Supplementary Note: Sequential side-chain replacements in an antibody Fv against a DUF1871 domain protein

The target is a DUF1871 domain-containing protein from Salinicoccus, and the sequence shown may be one domain of it. The binder is an antibody Fv, made of a heavy chain (HC) and a light chain (LC). All structures here are modelled, and every effect on binding is a computed estimate, taken from how a structure prediction model rates the interface; nothing is measured, and whether any design really binds is unknown.

Target sequence: MNPEGNVELYRVIENWNPMKEDEDMDYDAEIYDIIAILYDHPSKEDAALGVQSIFEFAFSVRVPLKDIHPMVENAHHIIDIYKS

Starting binder, HC and LC: VH: EVQLQESGPSLVKPSQTLSLTCSVTGDTKRRAAWSWIRKFPGNKLEYMGYINIFNEKEYHPSLKSRISITRDTSKNQHYLQLSSVTTEDTATYYCANNRQAYWGEGTLVTVSA VL: DIVLTQSPATLSVTPGDSVSLSCRASQSVHFALHWYQQKSHESPRLLIKYAKIRVSGIPSRFSGSGSGTDFTLSINSVETEDFGMYFCQQVLIEPYTFGGGTKLEIK

The two are predicted to dock like this:
């Protein structure tokens, strides 16, 4: 994984995060799990389902797929840019 | 480190309501959901349901008519009530935090006349 | 409900052996599958989340693979503390069902 790409991915996921307004929450582990899923699953549908599952497991919050899809598309684009 | 402990009666008669408490201790920086899972004789696990930080609840469909999961955030406790129990409800009952990342020790509940 | 079928029901092995435990789902769960270990007289312990991600603190001899309907938990060089029950759980569609378990026992 490209270190600069991972920093950009972290920022994109954190900025998208529907729970970012809760200052008592620590999301680092979940963000890194999401990054792993984004690398392992280039299918946007599969990646979005994985992100949804992570939020349900960690926070018991079911984020609608329509709210996840734009982040996954952006993240996959970033991965493609930093692959080389 | 998060610790969970189940408490309640170990013996319940058929047709009664099973009531269990899960007490959560330790430092947690996250709000969490509380889940209840039970393990039947023969090692069969069943996810019973959860209550999340917004008091939204989801229950296993086979239990919907008999189950209630509630919480008291000021006490860091959550509660399971299962009504109209039969001997088929005999199981070890676990509470779990963060959807089974942290499990309590489990409490065996026997339903017997 | 999504049915998870674990095989074999029992694995008898000698410490040092490497083993694979299978979990098959009745429909695709993509990679929303967790693996748990439960030793005698203990609570279940989460080993692997999302098919492949090892939980912090879990020994590297444990690994997960698969997606869709076919999943494998691998234990490279089984140790004496590894004997017990292993369960898979799907977390894609409620109710979040468990497999029937595989008992790993000493030969």
């Amino acid at each position: 994984m490209n270190p600069e790409g991972n920093v950009e991915l972290y920022r994109v996921i954190e900025n998208w995060n529907p729970m970012k307004e809760d200052e008592d929450m620590d999301y680092d582990a979940e963000i890194y799990d999401i990054i792993a899923i984004l690398y392992d699953h280039p299918s946007k549908e599969d990646a979005a389902l994985g992100v949804q599952s992570i939020f349900e497991f960690a926070f018991s919050v079911r984020v609608p797929l329509k709210d996840i899809h734009p982040m996954v598309e952006n993240a996959h684009h970033i991965i493609d840019i930093y692959k080389s | 480190e998060v610790q969970l402990q189940e408490s309640g009666p170990s013996l319940v008669k058929p047709s009664q309501t099973l009531s269990l408490t899960c007490s959560v201790t330790g430092d947690t920086k996250r709000r969490a959901a509380w889940s209840w899972i039970r393990k039947f004789p023969g090692n069969k696990l069943e996810y019973m349901g959860y209550i999340n930080i917004f008091n939204e609840k989801e229950y296993h469909p086979s239990l919907k008519s008999r189950i209630s999961i509630t919480r008291d955030t000021s006490k860091n406790q959550h509660y399971l009530q299962l009504s109209s129990v039969t001997t088929e409800d005999t199981a070890t009952y676990y509470c779990a935090n963060n959807r089974q990342a942290y499990w309590g020790e489990g409490t065996l509940v026997t339903v017997s006349a | 409900d999504i049915v998870l079928t674990q095989s074999p029901a029992t694995l008898s092995v000698t410490p040092g052996d490497s083993v694979s435990l299978s979990c098959r789902a009745s429909q695709s769960v993509h990679f929303a599958l967790h693996w748990y270990q439960q030793k005698s007289h203990e609570s279940p312990r989460l080993l692997i989340k999302y098919a492949k991600i090892r939980v912090s603190g879990i020994p590297s001899r444990f690994s997960g693979s698969g997606s869709g309907t076919d999943f494998t938990l691998s234990i490279n060089s089984v140790e004496t503390e590894d004997f017990g029950m292993y369960f898979c759980q799907q977390v894609l569609i409620e109710p979040y069902t468990f497999g029937g378990g595989t008992k790993l026992e000493i030969k």

Residues are numbered sequentially along each chain. The site on the target combines two helical stretches, one running from about A29 to I37 and the other from about D46 to F59, with the loops beside them. It is acidic along E23, D24, D26, E30 and D33, and offers hydrophobic surface at M25, I37, L49, I54, F57 and F59.

In the starting model, HC R30 and HC R31 form salt bridges with the target's E30 and D22. HC Y50 and HC N52 sit at S60, and HC F54 lies against V61. On the other chain, LC F31 rests among I37, H41, D46 and G50, LC K49 pairs with D33, and LC H30 and LC Y96 hydrogen-bond to D46 and E56. Each round below is compared with the incumbent, the best design so far.

Round 1. HC Q100R in CDR-H3 and LC I53L in CDR-L2 are made together, and the prediction shows essentially no change; the incumbent stays. HC Q100 only grazes the target's F57, whereas R100 hydrogen-bonds to the F57 backbone and lies against its ring. LC I53 touches D33, and L53 reaches A36 as well. Isoleucine and leucine are alike in size and greasiness, which may be why that half costs nothing. The contacts do not explain why the new hydrogen bond brings no gain.

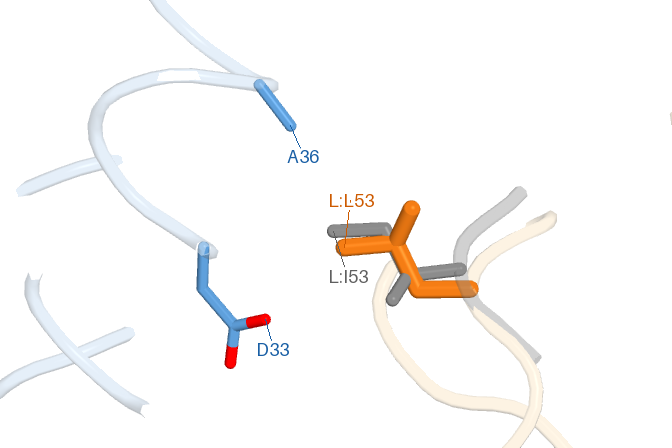
Close-up of LC I53L, with the old side chain in gray, the new one in orange and target residues D33 and A36 in blue. The close-ups each come from a single predicted structure, whose polar contacts are dashed; only those that persist from model to model count as bonds in the text.

Round 2. HC N98G, in CDR-H3, scores level with the incumbent, which is retained. Asparagine has only marginal contact with the target's F57 and A58, and glycine has the same. A side chain that does so little in this model can probably be trimmed at little cost. Elsewhere, LC I53 gains contact with I37 while LC H30 loses its hydrogen bond to D46.

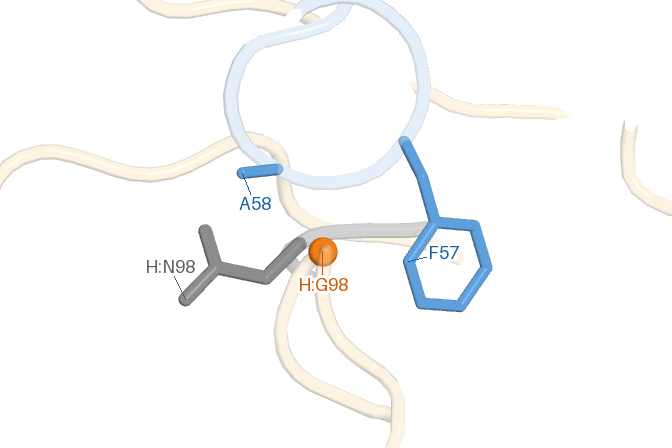
Close-up of HC N98G with target residues F57 and A58.

Round 3. HC R31T in CDR-H1 and HC R99F in CDR-H3 together fall far behind in the prediction, and the incumbent stays. HC R31 had bridged to the target's D22 and covered M25; HC R99 had only brushed F57. Neither new residue is placed reliably in the model. Both replacements remove a positive charge facing an acidic site, a likely contributor, though the two cannot be separated.

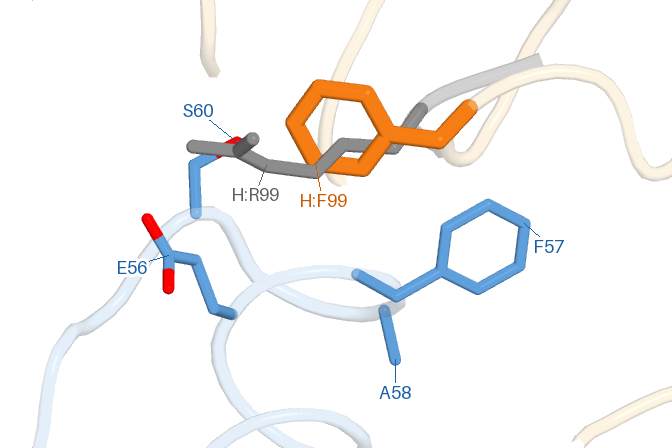
Close-up of HC R99F with target residues E56, F57, A58 and S60.

Round 4. HC N98V in CDR-H3 and LC Y50L in CDR-L2 are combined, and the predicted effect is strongly negative; neither is kept. LC Y50 had lain across the target's S53 and I54, while HC N98 had little contact. The model gives no dependable position for either new side chain. Leucine gives up tyrosine's aromatic ring, which may be part of the loss, but the pair leaves the blame undivided.

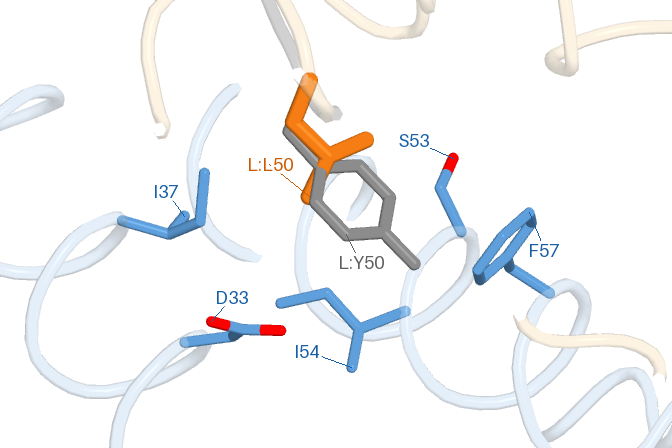
Close-up of LC Y50L with target residues D33, I37, S53, I54 and F57.

Round 5. HC N98R in CDR-H3 and LC A32T in CDR-L1 leave predicted affinity about where it was, so the incumbent stands. HC R98 hydrogen-bonds to the backbone of the target's E56 and F57 and to S60, and also covers F57. LC T32 rests on S53, which A32 scarcely met. Meanwhile LC H30 loses its hydrogen bond to D46, so gains and losses may offset each other.

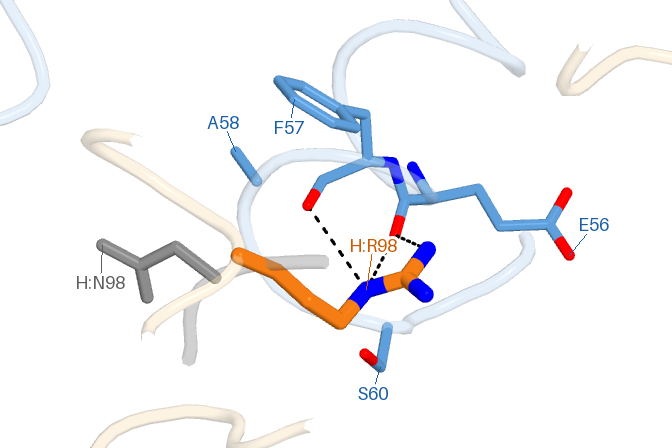
Close-up of HC N98R with target residues E56, F57, A58 and S60.

Round 6. HC A32G, in CDR-H1, comes out ahead in the prediction and becomes the new incumbent. A32 has no lasting contact with the target, and G32 just grazes A58 and F59. The larger changes are next door: HC K29 and HC A33 now form backbone-to-backbone hydrogen bonds with D26 and A58, and HC A33 also meets F59. Glycine's smaller size may let the loop settle closer. The light chain gives up two hydrogen bonds, LC H30 to D46 and LC Y96 to E56.

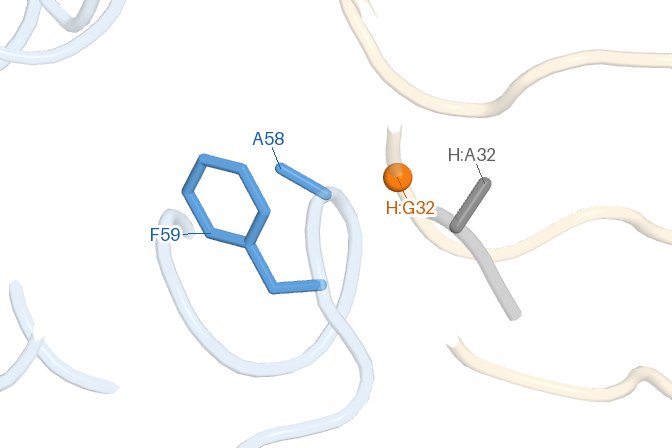
Close-up of HC A32G with target residues A58 and F59.

Round 7. HC N98L in CDR-H3 and LC F31N in CDR-L1 rank far below the incumbent, which is kept. In this incumbent HC N98 hydrogen-bonds to the backbone of the target's F57 and touches A58; L98 keeps only contact with F57. LC F31 covers I37, H41, D46 and G50, but N31 reaches I37 alone. Asparagine is smaller and more polar than phenylalanine, so it probably leaves hydrophobic surface uncovered. LC K52 gains a salt bridge with D40, while HC K29, R31 and A33 lose their bonds to D26, D22 and A58. The two replacements' shares remain unknown.

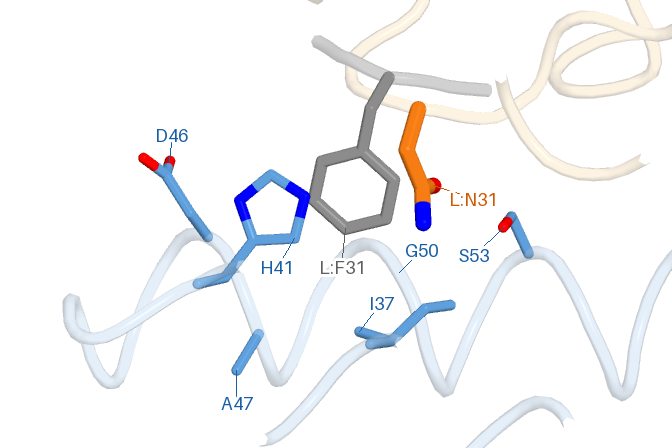
Close-up of LC F31N with target residues I37, H41, D46, A47, G50 and S53.

Round 8. HC K29G and HC A33P, both in CDR-H1, are inferior by the score, and the incumbent remains. HC K29 had touched the target's D24 and paired with D26 through its backbone; G29 holds nothing steadily. HC A33 had paired with the A58 backbone and met F59, whereas P33 only touches A58. Bonds from HC R31 to D22 and HC N98 to F57 also disappear. Losing lysine's positive charge beside acidic residues may contribute, but the pair is not resolved.

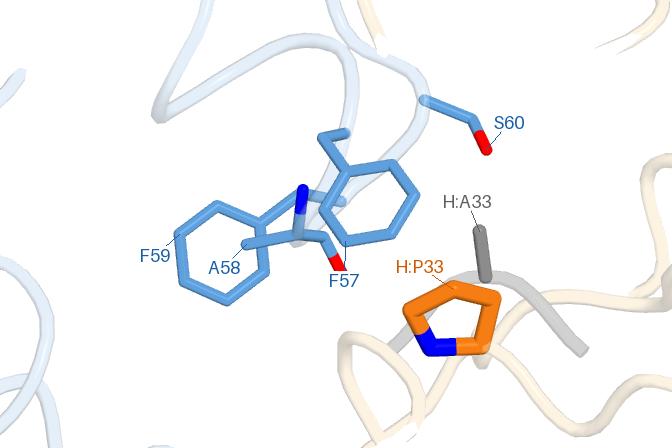
Close-up of HC A33P with target residues F57, A58, F59 and S60.

Round 9. HC N98D, in CDR-H3, scores far below the incumbent and is dropped. Asparagine hydrogen-bonds to the backbone of the target's F57 and lies against F57 and A58; the aspartate has no trustworthy position. The two side chains are nearly the same size, so the added negative charge, on a largely acidic site, is the likely problem.

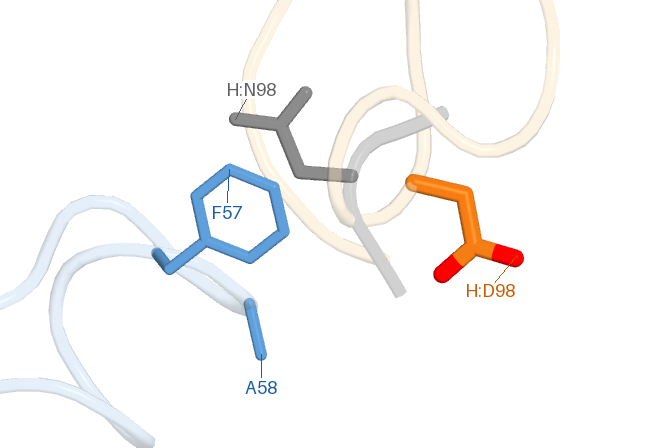
Close-up of HC N98D with target residues F57 and A58.

Round 10. HC N98D returns, now with LC F31L in CDR-L1, and predicted affinity is again far lower; the incumbent stays. This time D98 is placed, close to the target's E30, where two negative charges should repel. LC L31 keeps I37 and H41 but loses D46 and G50. Because N98D does as badly alone, this round says little about F31L itself.

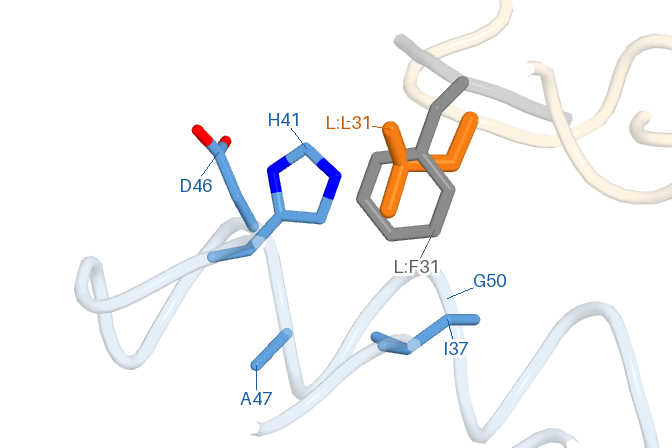
Close-up of LC F31L with target residues I37, H41, D46, A47 and G50.

Round 11. LC A32L in CDR-L1 and LC I53L in CDR-L2 together score far above the previous best and become the new incumbent. L32 rests on the target's S53, which A32 barely met, while L53 keeps A36 but no longer touches D33. Leucine's greater size probably helps at position 32. On the heavy chain, K29 gains a salt bridge with D24, R31 switches its bridge from D22 to E23, and I53 now meets E23. The gain belongs to the pair, since A32L is never tried alone.

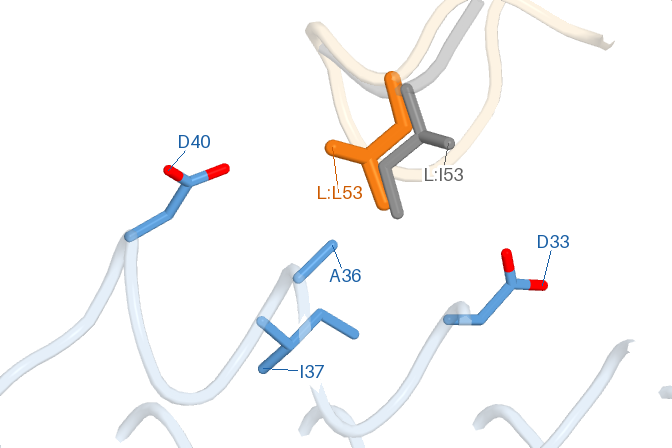
Close-up of LC I53L with target residues D33, A36, I37 and D40.

Round 12. HC R99A in CDR-H3 and LC I93E in CDR-L3 come out behind in the prediction, and the incumbent is retained. HC R99 bridges to the target's E30, hydrogen-bonds to the D26 backbone and covers A58 and F59; A99 keeps only A58. HC K29 also loses its hold on D24, M25 and D26. LC residue 93 has no steady target contact before or after. Loss of arginine's charge and length is the simplest explanation.

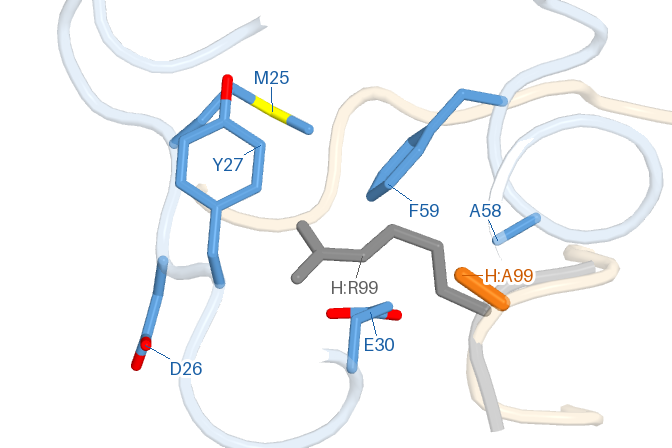
Close-up of HC R99A with target residues M25, D26, Y27, E30, A58 and F59.

Round 13. HC I53F, in CDR-H2, has a negative predicted effect, so I53 stays. Isoleucine lies against the target's E23; the phenylalanine finds no lasting contact, and HC K29 loses D24, M25 and D26. The bulkier ring may simply not fit here.

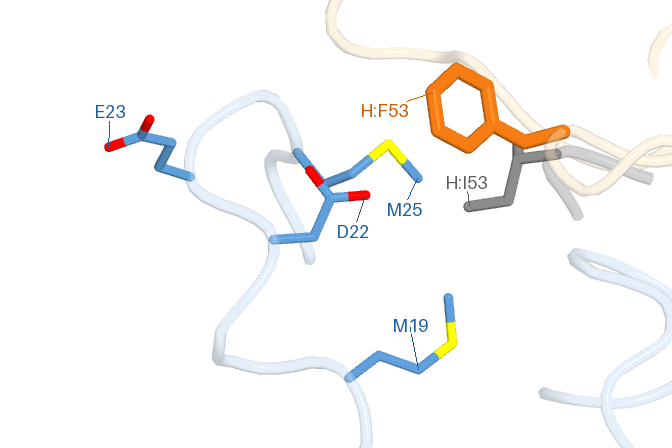
Close-up of HC I53F with target residues M19, D22, E23 and M25.

Round 14. HC R31K, in CDR-H1, scores below the incumbent and is set aside. Lysine still covers the target's M25 but loses the salt bridge with E23. Since the positive charge is preserved, arginine's larger, flatter end group seems to matter too. HC I53 also drops E23, and HC N98 drops A58.

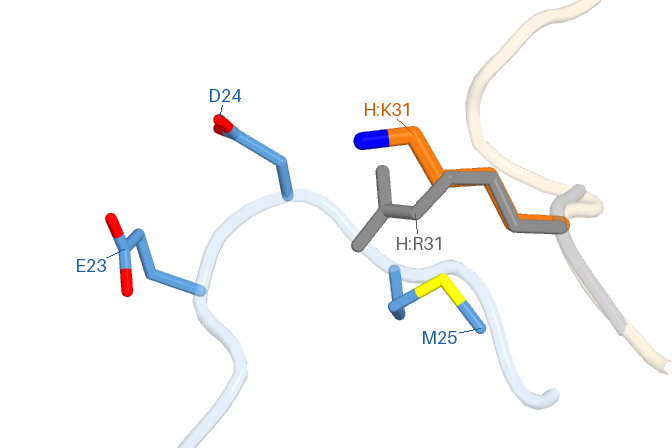
Close-up of HC R31K with target residues E23, D24 and M25.

Round 15. HC Q100R, in CDR-H3, is tried again, this time alone, and predicted affinity is lower; Q100 is kept. Glutamine rests on the target's A29, which arginine hardly meets. HC K29 loses its bridge to D24, and HC R31 turns from E23 back to D22. An extra positive charge may disturb these neighboring pairings.

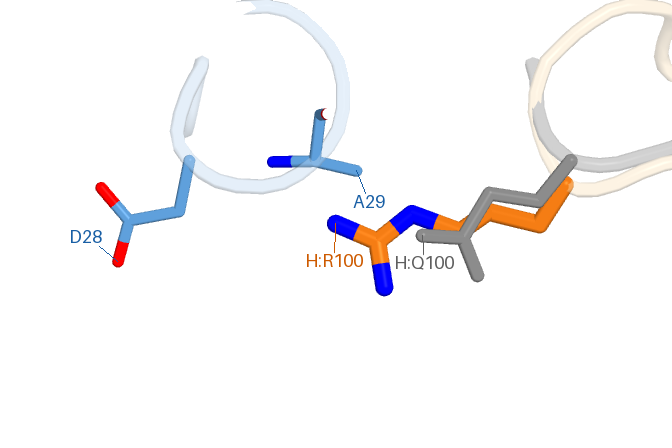
Close-up of HC Q100R with target residues D28 and A29.

Round 16. HC R31L, in CDR-H1, is inferior by the score, leaving the incumbent in place. Leucine carries no charge, so the bridge to the target's E23 goes, and only light contact with M25 and F59 remains. HC K29 loses D24, M25 and D26, although HC R99 picks up M25.

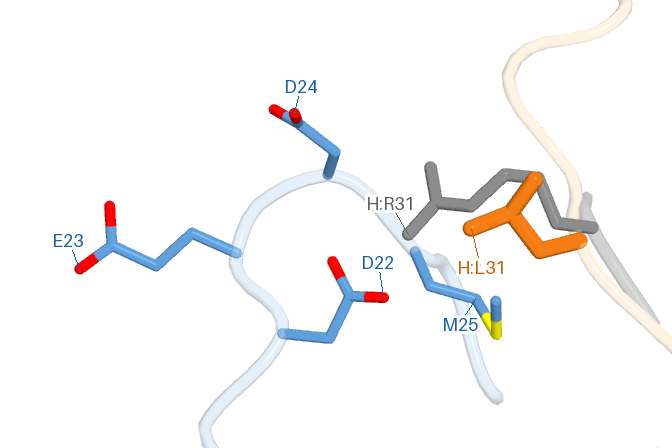
Close-up of HC R31L with target residues D22, E23, D24 and M25.

Round 17. LC I93E, in CDR-L3, makes no real difference to the prediction, and the incumbent is unchanged. Neither side chain holds a steady target contact, which fits the flat result. It also suggests that the loss in round 12 comes mostly from HC R99A.

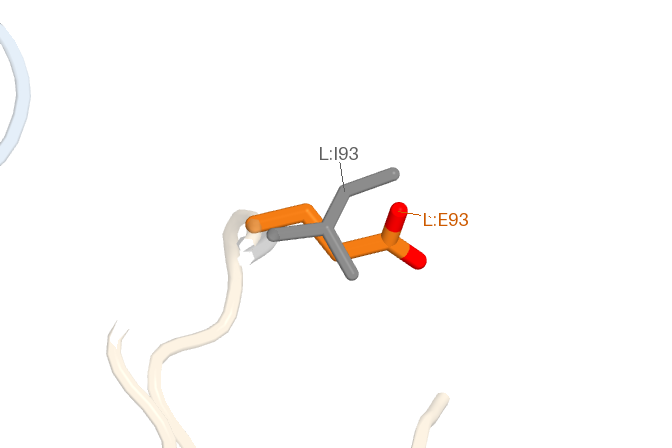
Close-up of LC I93E, with no target residue close enough to be drawn.

The overall best is therefore the round 11 design, which carries HC A32G, LC A32L and LC I53L and has a far higher predicted affinity than the start.

Final binder, HC and LC: VH: EVQLQESGPSLVKPSQTLSLTCSVTGDTKRRGAWSWIRKFPGNKLEYMGYINIFNEKEYHPSLKSRISITRDTSKNQHYLQLSSVTTEDTATYYCANNRQAYWGEGTLVTVSA VL: DIVLTQSPATLSVTPGDSVSLSCRASQSVHFLLHWYQQKSHESPRLLIKYAKLRVSGIPSRFSGSGSGTDFTLSINSVETEDFGMYFCQQVLIEPYTFGGGTKLEIK

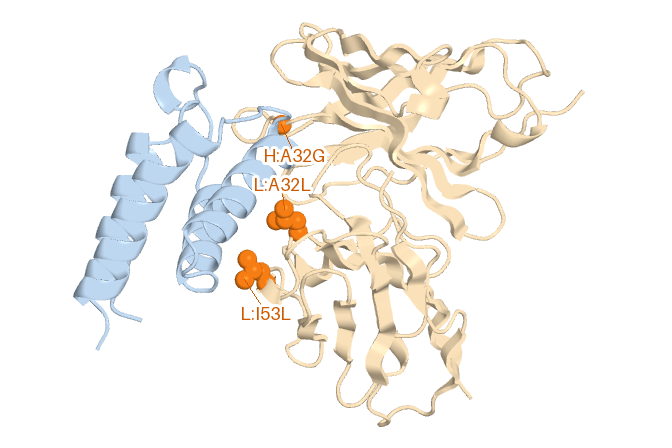
The whole final complex, with the target in pale blue, the binder in pale orange and the side chains that differ from the start as orange spheres.

What the predictions favor for this target is a basic heavy chain facing its acidic loop and helix. HC R31 should stay arginine: lysine and leucine each score lower alone, and threonine fails in a pair. HC R99 also looks best as arginine, bridging to E30. HC K29 reaches D24 and D26, though its only replacement comes paired with A33P. At HC 32, small glycine is favored over alanine, and at HC 53 isoleucine over phenylalanine.

HC 98 suits asparagine, whose side chain bonds to the F57 backbone. Aspartate is the clearest thing to avoid there; valine and leucine appear only in failing pairs, while glycine and arginine look neutral on the starting design, arginine only in a pair. Arginine at HC 100 is neutral at first, in a pair, but costly in the later incumbent, so a verdict can depend on the surrounding design.

On the light chain, the pattern is hydrophobic. Leucines at LC 32 and 53 are favored as a pair, against S53 and A36. Aromatic residues at LC 31 and 50 cover the helices, and replacing them coincides with large losses, always alongside a change at HC 98. LC 93 lies outside the contacts and offers little to gain.